Target: Fic family protein from Chitinophagaceae bacterium (the sequence may be one domain of it)

Target sequence: MSSERTRIIQNLIQLNESIHYLSPGLTSLNRYKYKLKLTTVKRDKNLLQILLFKTIHSVTVVNRFNRLEVAKNCFLTERSDVLEGLHILQPLIQLSQTETATTARELLWDIEDHGLLNEPFTITQLKKILQQRRATIKTRLYLLLESGHAVRVGGNRKTGYLYKIVKLLS

Starting minibinder: MNEEEYKFLMSLMKFVASFEELNDEERKLLIEVFEKQVKKFKDKDFFDRMGITLEIVEKILKELKEAIK

Co-folded model of the target and the binder:
């Protein structure tokens, strides 16, 4: 079971390396690396981390004519490249029982972008700040709760439950 | 690498990443689909740089096929 998973990860690493060989001299700048540090306790965390970064690089390089060239043959990784890499590898990256780890990560980054990483927040606050539907925010937040990235820290049904981010991908 | 080759490789990665979640019927079907696609690429690519990548794909598909019981 775990040896099959490790073999799958190693095979995917090898496949990405062969793809990169087809595009020699092309590099990418991934400014999301610190946000993408995996926190799983599984033995293959380091290999999975390597695989994630290599997959994101492949997505960036293949899409390079729609990316900012920040230096000669070096292309800026976009948020969409990261999300595609996470989507491809979702079965191996164990976020939550629901299908869209990519969607939950979008909420994490929106929370970070609006300065809420160190403050408790309510769903109502997120709705107002992000201008998204309550149902959408609720679904994504519950994925973060199930994965351990967020916790409920207070409040009640009458005043609104308070949540806090306690773990990031980086 | 052209768009067709990229889409093939991304689809293959999605399949391989999901392999443990699939039942044996799905595994066998998708392996057969990807084996057909590899043969198609090999028939077209007499001197293609894809050759090393296709060898790695064939290795991966063989290993996955052997993992089915």
């Amino acid at each position: 079971m775990s040896s099959e998973r490790t073999r799958i990860i190693q095979n995917l690493i090898q496949l990405n390396e062969s793809i990169h060989y087809l595009s020699p001299g092309l590099t990418s700048l991934n400014r999301y690396k610190y946000k993408l540090k995996l926190t799983t306790v599984k033995r293959d965390k380091n290999l999975l981390q390597i695989l994630l970064f290599k997959t994101i690089h492949s997505v960036t390089v293949v899409n390079r004519f729609n990316r900012l060239e920040v230096a000669k043959n070096c292309f800026l990784t976009e948020r969409s490249d990261v999300l595609e890499g996470l989507h491809i590898l979702q079965p191996l990256i164990q976020l939550s029982q629901t299908e869209t780890a990519t969607t939950a990560r979008e909420l994490l980054w929106d929370i970070e972008d609006h300065g809420l990483l160190n403050e408790p927040f309510t769903i109502t606050q997120l709705k107002k700040i992000l201008q998204q539907r309550r149902a959408t925010i609720k679904t994504r937040l519950y994925l973060l709760l199930e994965s351990g990235h967020a916790v409920r820290v207070g409040g009640n049904r009458k005043t609104g439950y308070l949540y806090k981010i306690v773990k990031l991908l980086s | 690498m052209n768009e067709e080759e990229y889409k093939f490789l991304m689809s293959l990665m999605k399949f391989v990443a999901s392999f443990e979640e699939l039942n044996d019927e799905e595994r066998k079907l998708l392996i057969e689909v990807f084996e057909k696609q590899v043969k198609k690429f090999k028939d077209k690519d007499f001197f293609d740089r894809m050759g090393i990548t296709l060898e790695i794909v064939e290795k991966i598909l063989k290993e996955l096929k052997e993992a089915i019981k």

All structures and binding effects here were computed, and only experiments could confirm them.

## Variant 1: F19R/K59Y

The binder mutations F19R/K59Y were predicted to weaken binding greatly, and the starting design was kept. Binder F19 had rested against target I8, while binder K59 had hydrogen-bonded to target N11 and Q14. The variant could not be placed reliably, so the cause could have been a charge beside I8, a rigid ring replacing the flexible lysine, or both.

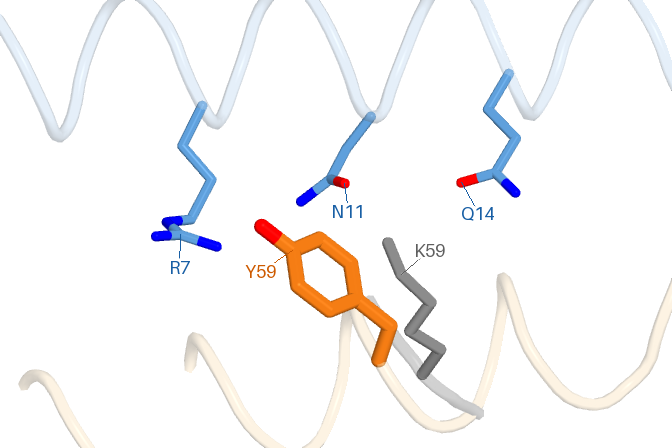
K59Y near target R7, N11 and Q14, overlaid on the earlier design's pose, with the old side chain gray, the new one orange and target residues blue. Dashes in these pictures mark polar contacts in a single prediction; the text counts only contacts that most of the models share.

## Variant 2: Y6W/I56V

Y6W/I56V was predicted to bind better and became the best design so far. In the binder's first helix, Y6 had reached only target V62, whereas W6 also covered S58 and V59. In its third helix, V56 kept the isoleucine's contacts with target Q14 and L15. Binder M10, M13 and A17 gained contacts with target E84, I88 and P91, respectively. The broader ring may have suited this largely nonpolar patch, though neither mutation was tested alone.

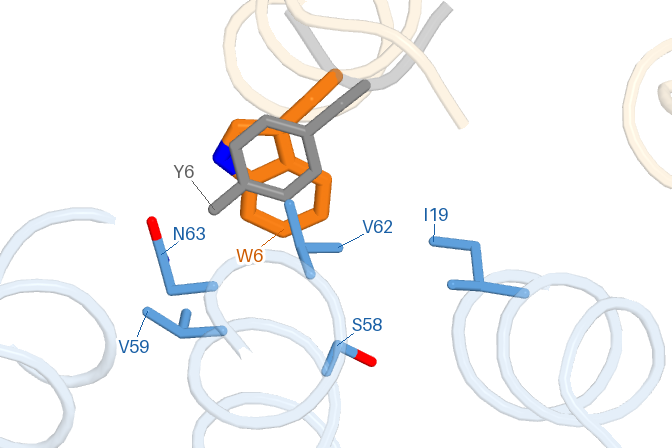
Y6W with target I19, S58, V59, V62 and N63.

## Variant 3: K14Y/A17W

K14Y/A17W was computed to be highly unfavorable next to the best design so far. Binder K14 had hydrogen-bonded to target H87 and lain against I88, and binder A17 had sat against target P91 and L92. No trustworthy complex emerged. Two added aromatic rings may have crowded this face of the first helix.

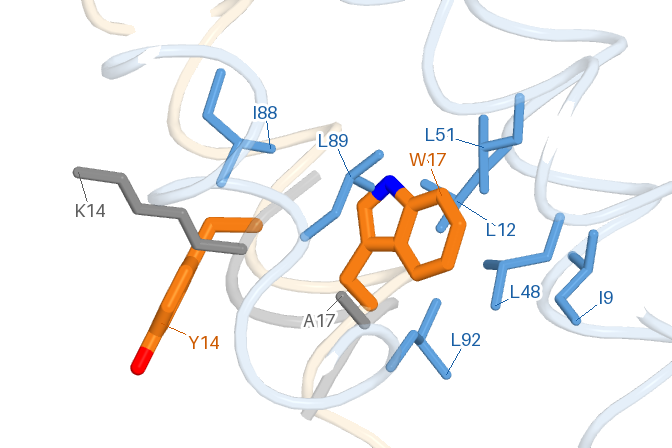
A17W/K14Y overlaid on the earlier design's pose, near target L12, I88, L89 and L92.

## Variant 4: F19I/T53F

F19I/T53F was far inferior by the score and was dropped. Binder I19 kept the phenylalanine's contact with target I8 but not with E4. Binder T53 had grazed target L15, S18, I19 and L22, yet the larger F53 engaged only L15. Binder E20 also lost its hydrogen bond to the backbone of target R5. The new ring may have fitted poorly, but its effect could not be separated from that of F19I.

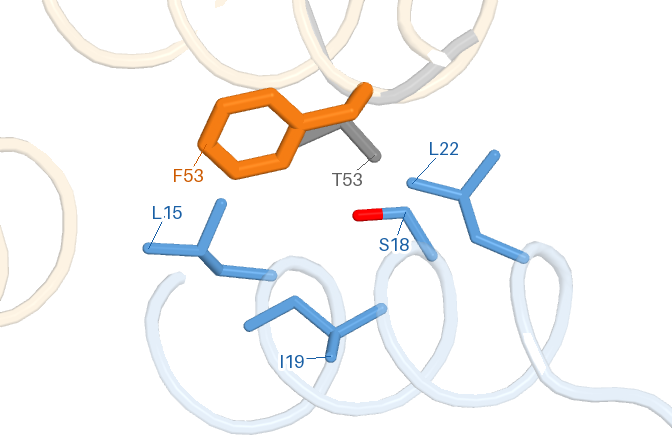
T53F with target L15, S18, I19 and L22.

## Variant 5: W6K/K14Y

W6K/K14Y was predicted to bind worse than the best design so far. Binder K6 retained target V62 and hydrogen-bonded to N63, but gave up S58 and V59. Binder Y14 lay against target I88 and P91, without the lysine's hydrogen bond to H87. The new contacts apparently did not repay those lost here and nearby.

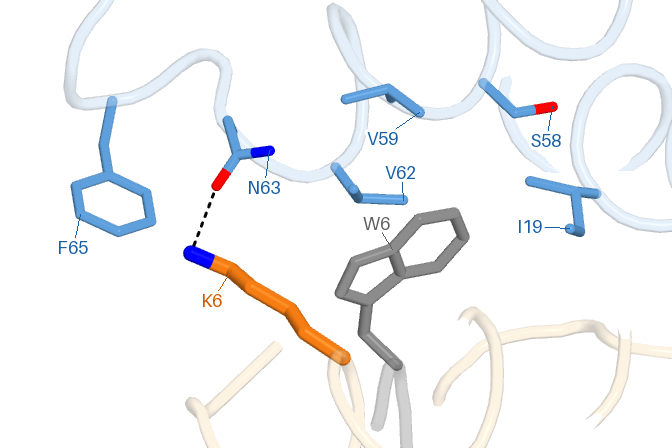
W6K with target S58, V59, V62 and N63.

## Variant 6: I60V

I60V was predicted to be harmless but brought no gain, so I60 stayed. The shorter side chain in the binder's third helix still met target N11 and L15. Binder K59 and E63 lost their hydrogen bonds to target N11, perhaps offset by new contacts such as a salt bridge from binder R27 to target E4.

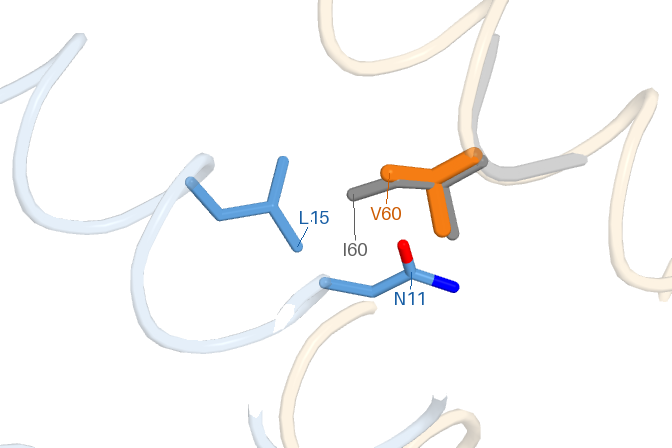
I60V with target N11 and L15.

## Variant 7: T53V

T53V was predicted to strengthen binding and joined Y6W/I56V in the best design so far. Where the binder's threonine had only brushed the target, valine settled against S18, I19 and L22. The two side chains are similar in size and shape, so replacing a hydroxyl with a methyl probably made a better match to this mostly hydrophobic surface.

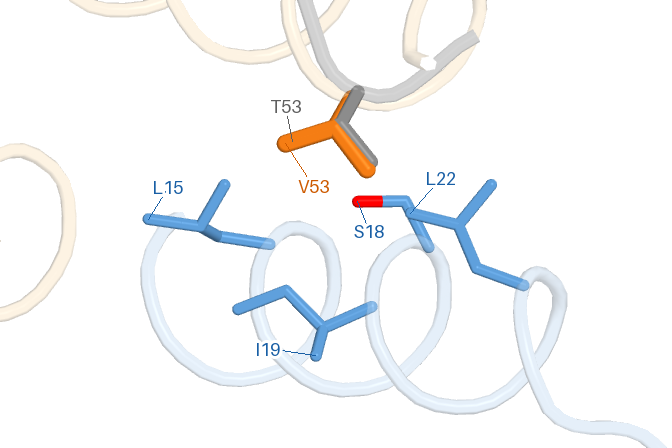
T53V with target L15, S18, I19 and L22.

## Variant 8: I52P

I52P left predicted binding about the same and was not adopted. Binder I52 had leaned on target Y21, while proline only skimmed target S18. The Y21 contact therefore seemed to contribute little.

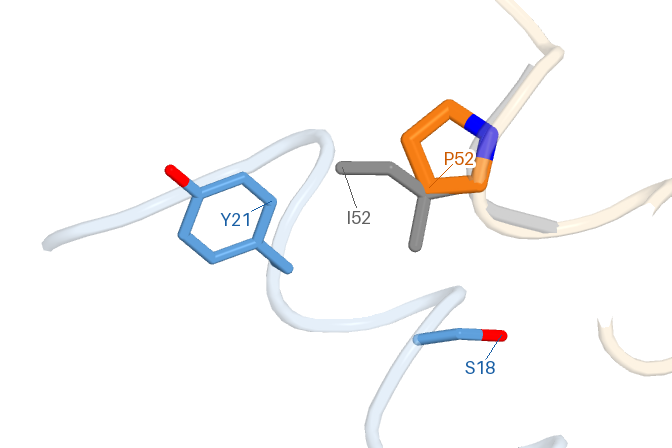
I52P with target S18 and Y21.

## Variant 9: M10F/E20L

M10F/E20L was predicted to be very harmful, and no dependable binding geometry was found. Binder M10 had contacted target E84 and I88. Binder E20, despite the like charge of nearby target E4, had lain along E4, R5 and I8 and hydrogen-bonded to S2 and the R5 backbone. Leucine cannot make those side-chain bonds, although the stiffer F10 may also have been responsible.

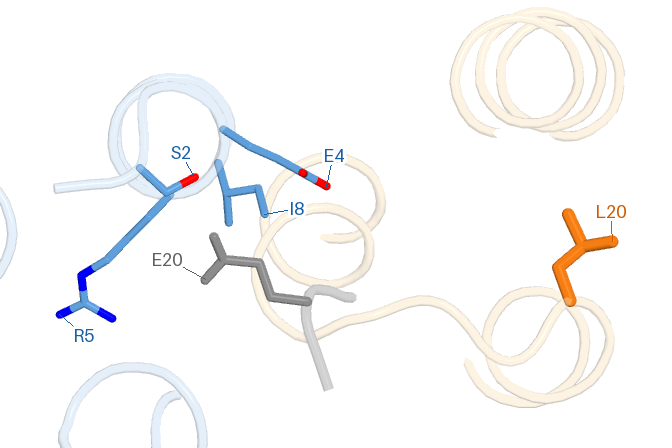
E20L overlaid on the earlier design's pose, near target S2, E4, R5 and I8.

## Variant 10: M13W

M13W was predicted to bind much worse than the best design so far. Binder M13 had fitted among target L12, L15 and I88. Tryptophan gave up L12, added I19, T55, S58 and V59, and hydrogen-bonded to N16. However, binder V53, V56 and K59 lost their links to target I19, L15 and Q14, respectively. The bulky ring probably won its own contacts by unseating the binder's third helix.

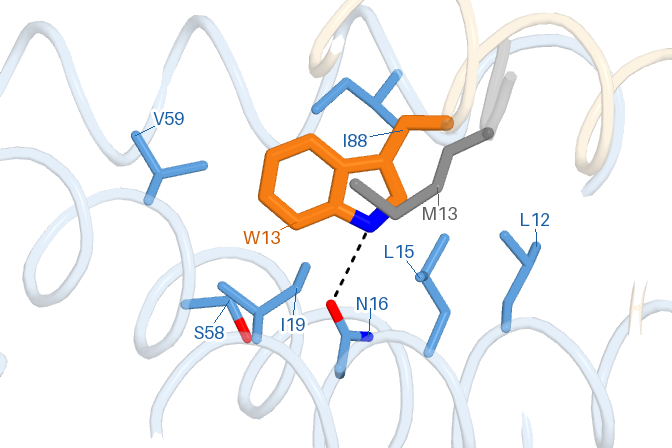
M13W with target L12, L15, N16, I19, S58, V59 and I88.

## Variant 11: I60H

I60H was computed to be strongly unfavorable and was discarded. Histidine touched target N11 and Q14 but left L15, and binder V56 lost L15 as well. Binder A17 and V53 came away from target P91 and I19. A flat, polar ring seemed a poor substitute for an aliphatic group beside the target's leucine.

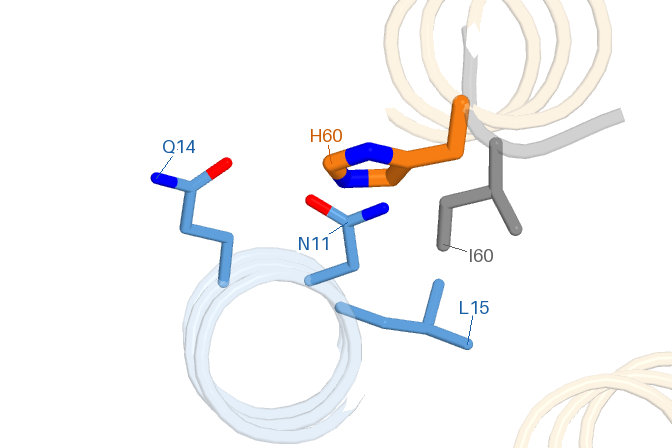
I60H with target N11, Q14 and L15.

## Variant 12: E21K

E21K was computed to be roughly neutral, so E21 remained. The binder's glutamate had hardly reached target P91, whereas lysine lay against it and hydrogen-bonded to its backbone. Such a bond may gain little if it merely replaces one to water.

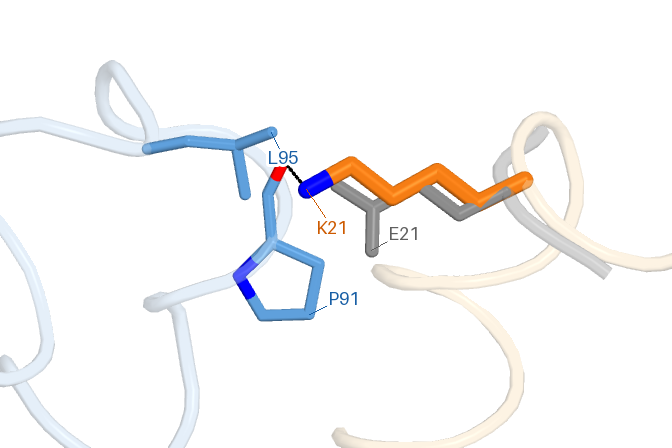
E21K with target P91 and L95.

## Variant 13: R49Y/I52Q

R49Y/I52Q was about level with the best design so far by the score and was not kept. In a binder loop, Y49 only grazed target L22, as the arginine had. Binder Q52 traded the isoleucine's contact with target Y21 for faint ones with S18 and Y21. Both positions appeared peripheral.

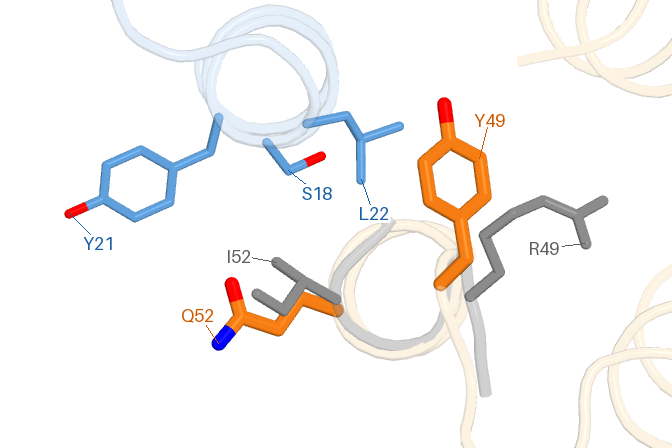
I52Q/R49Y with target S18, Y21 and L22.

## Variant 14: E25K

With E25K, predicted binding was essentially unchanged, and the mutation was left out. Neither side chain at this position in the binder's second helix made lasting contact with the target, which likely explained why reversing the charge mattered so little.

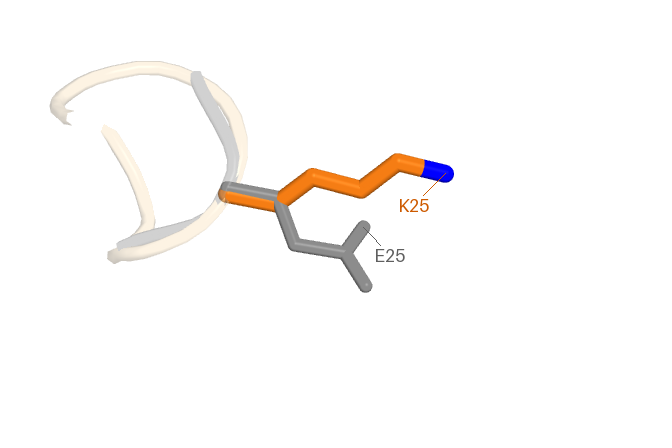
E25K, with no target residue close enough to be drawn.

## Variant 15: K14R

K14R was predicted to be neither helpful nor harmful, and K14 stayed. In the best design so far, binder K14 lay against target I88, and arginine did likewise. Both have long, flexible aliphatic stems suited to such a contact.

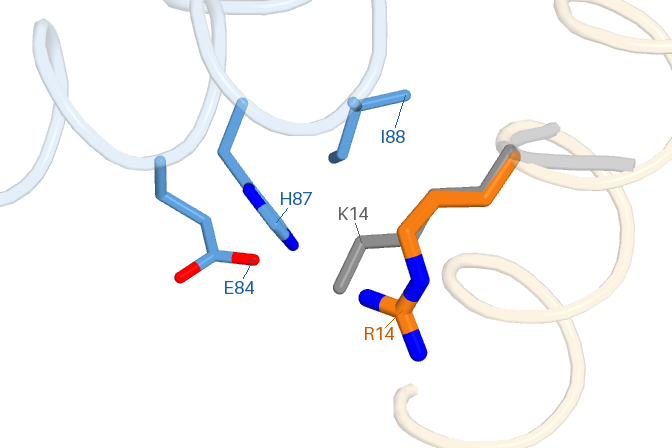
K14R with target E84, H87 and I88.

## Variant 16: K14I

K14I was predicted to weaken binding sharply and was rejected. Isoleucine still touched target I88, so that contact alone did not explain the result. Binder M13, A17 and V53 lost target I88, P91 and I19, respectively. Branching close to the backbone may have shifted how the binder sat.

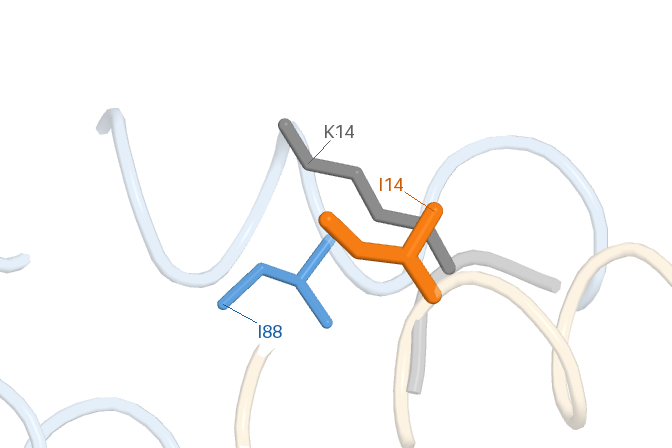
K14I with target I88.

## Variant 17: K14M

K14M was predicted to bind about as well as the best design so far and was not carried forward. Methionine contacted target H87 and I88. Together with the arginine and isoleucine results, this suggested that binder position 14 depended on a long, flexible side chain more than on positive charge.

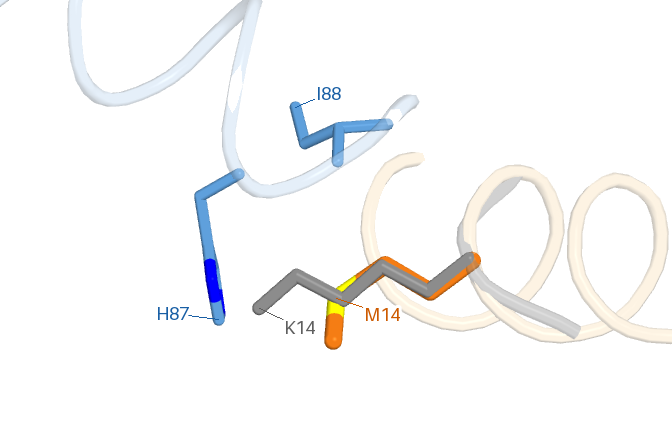
K14M with target H87 and I88.

## Variant 18: M1F/A17V

M1F/A17V was far inferior to the best design so far by the score. Binder F1 added target L22 to the methionine's contact with I19, and binder V17 added target L89 to P91 and L92. Meanwhile, binder M13, S18 and F19 lost target I88, P91 and I8, respectively. Valine may have propped the first helix away from the target, although F1 could share the blame.

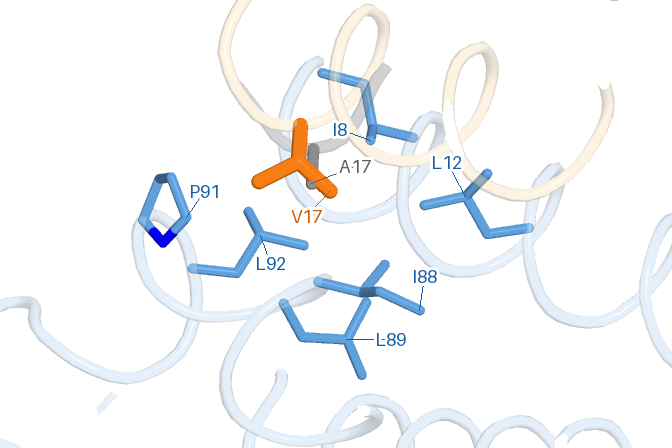
A17V with target I88, L89, P91 and L92.

## Variant 19: M50E/I60L

M50E/I60L was predicted to bind worse and was set aside. In the binder's loop, M50 had brushed target L22, while E50 made no stable contact. Binder L60 kept target N11 but lost L15, and binder V53 and K59 lost their links to target I19 and Q14. As with I60H, leaving L15 may have been costly, though M50E could have contributed.

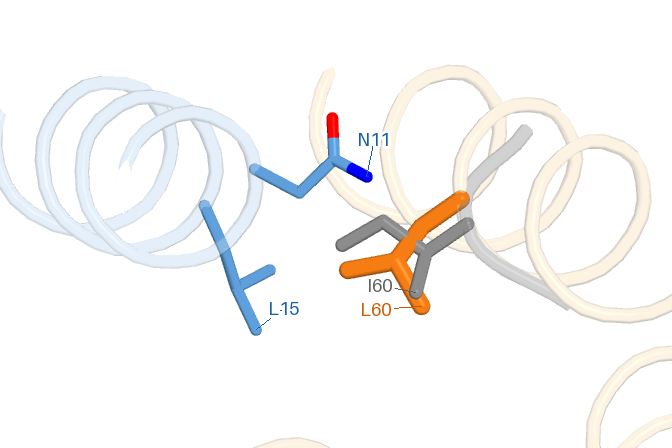
I60L with target N11 and L15.

## What the predictions favored

The best design overall carried Y6W/T53V/I56V and was predicted to bind far better than the starting design, with a confidently modelled interface.

Final sequence: MNEEEWKFLMSLMKFVASFEELNDEERKLLIEVFEKQVKKFKDKDFFDRMGIVLEVVEKILKELKEAIK

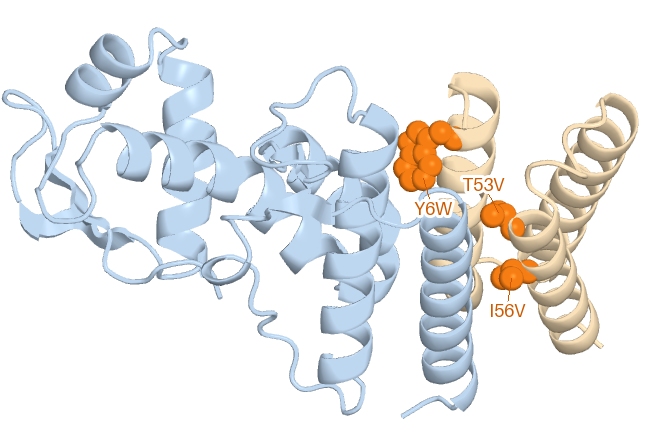
The final complex, with the target pale blue, the binder pale orange and side chains that differ from the start as orange spheres.

The predictions favored closely fitting, mostly nonpolar side chains on the binder's first and third helices. In the first helix, these were a broad aromatic at position 6 against target S58, V59 and V62, a flexible methionine at 13 among target L12, L15 and I88, and a long, flexible residue (K, R or M) at 14 beside target I88. Binder M10, A17 and F19 also carried contacts, though they were changed only in paired mutations. In the third helix, valine suited position 53 against target S18, I19 and L22, and isoleucine or valine suited both 56 and 60 beside target L15.

Polar contacts complemented this core: binder E20 bonded to target S2 and the R5 backbone, binder K59 to target N11 and Q14, and binder E63 to target N11. Binder positions 21, 25, 49 and 52 tolerated the changes tried without a predicted gain.

The clearest things to avoid were tryptophan at binder position 13, isoleucine at 14 and histidine at 60. Paired mutations also cautioned against enlarging binder A17, putting a ring at 53 or removing the polar group at 20. Overall, the predictions favored side chains that filled their own sites while leaving both helices seated on the target.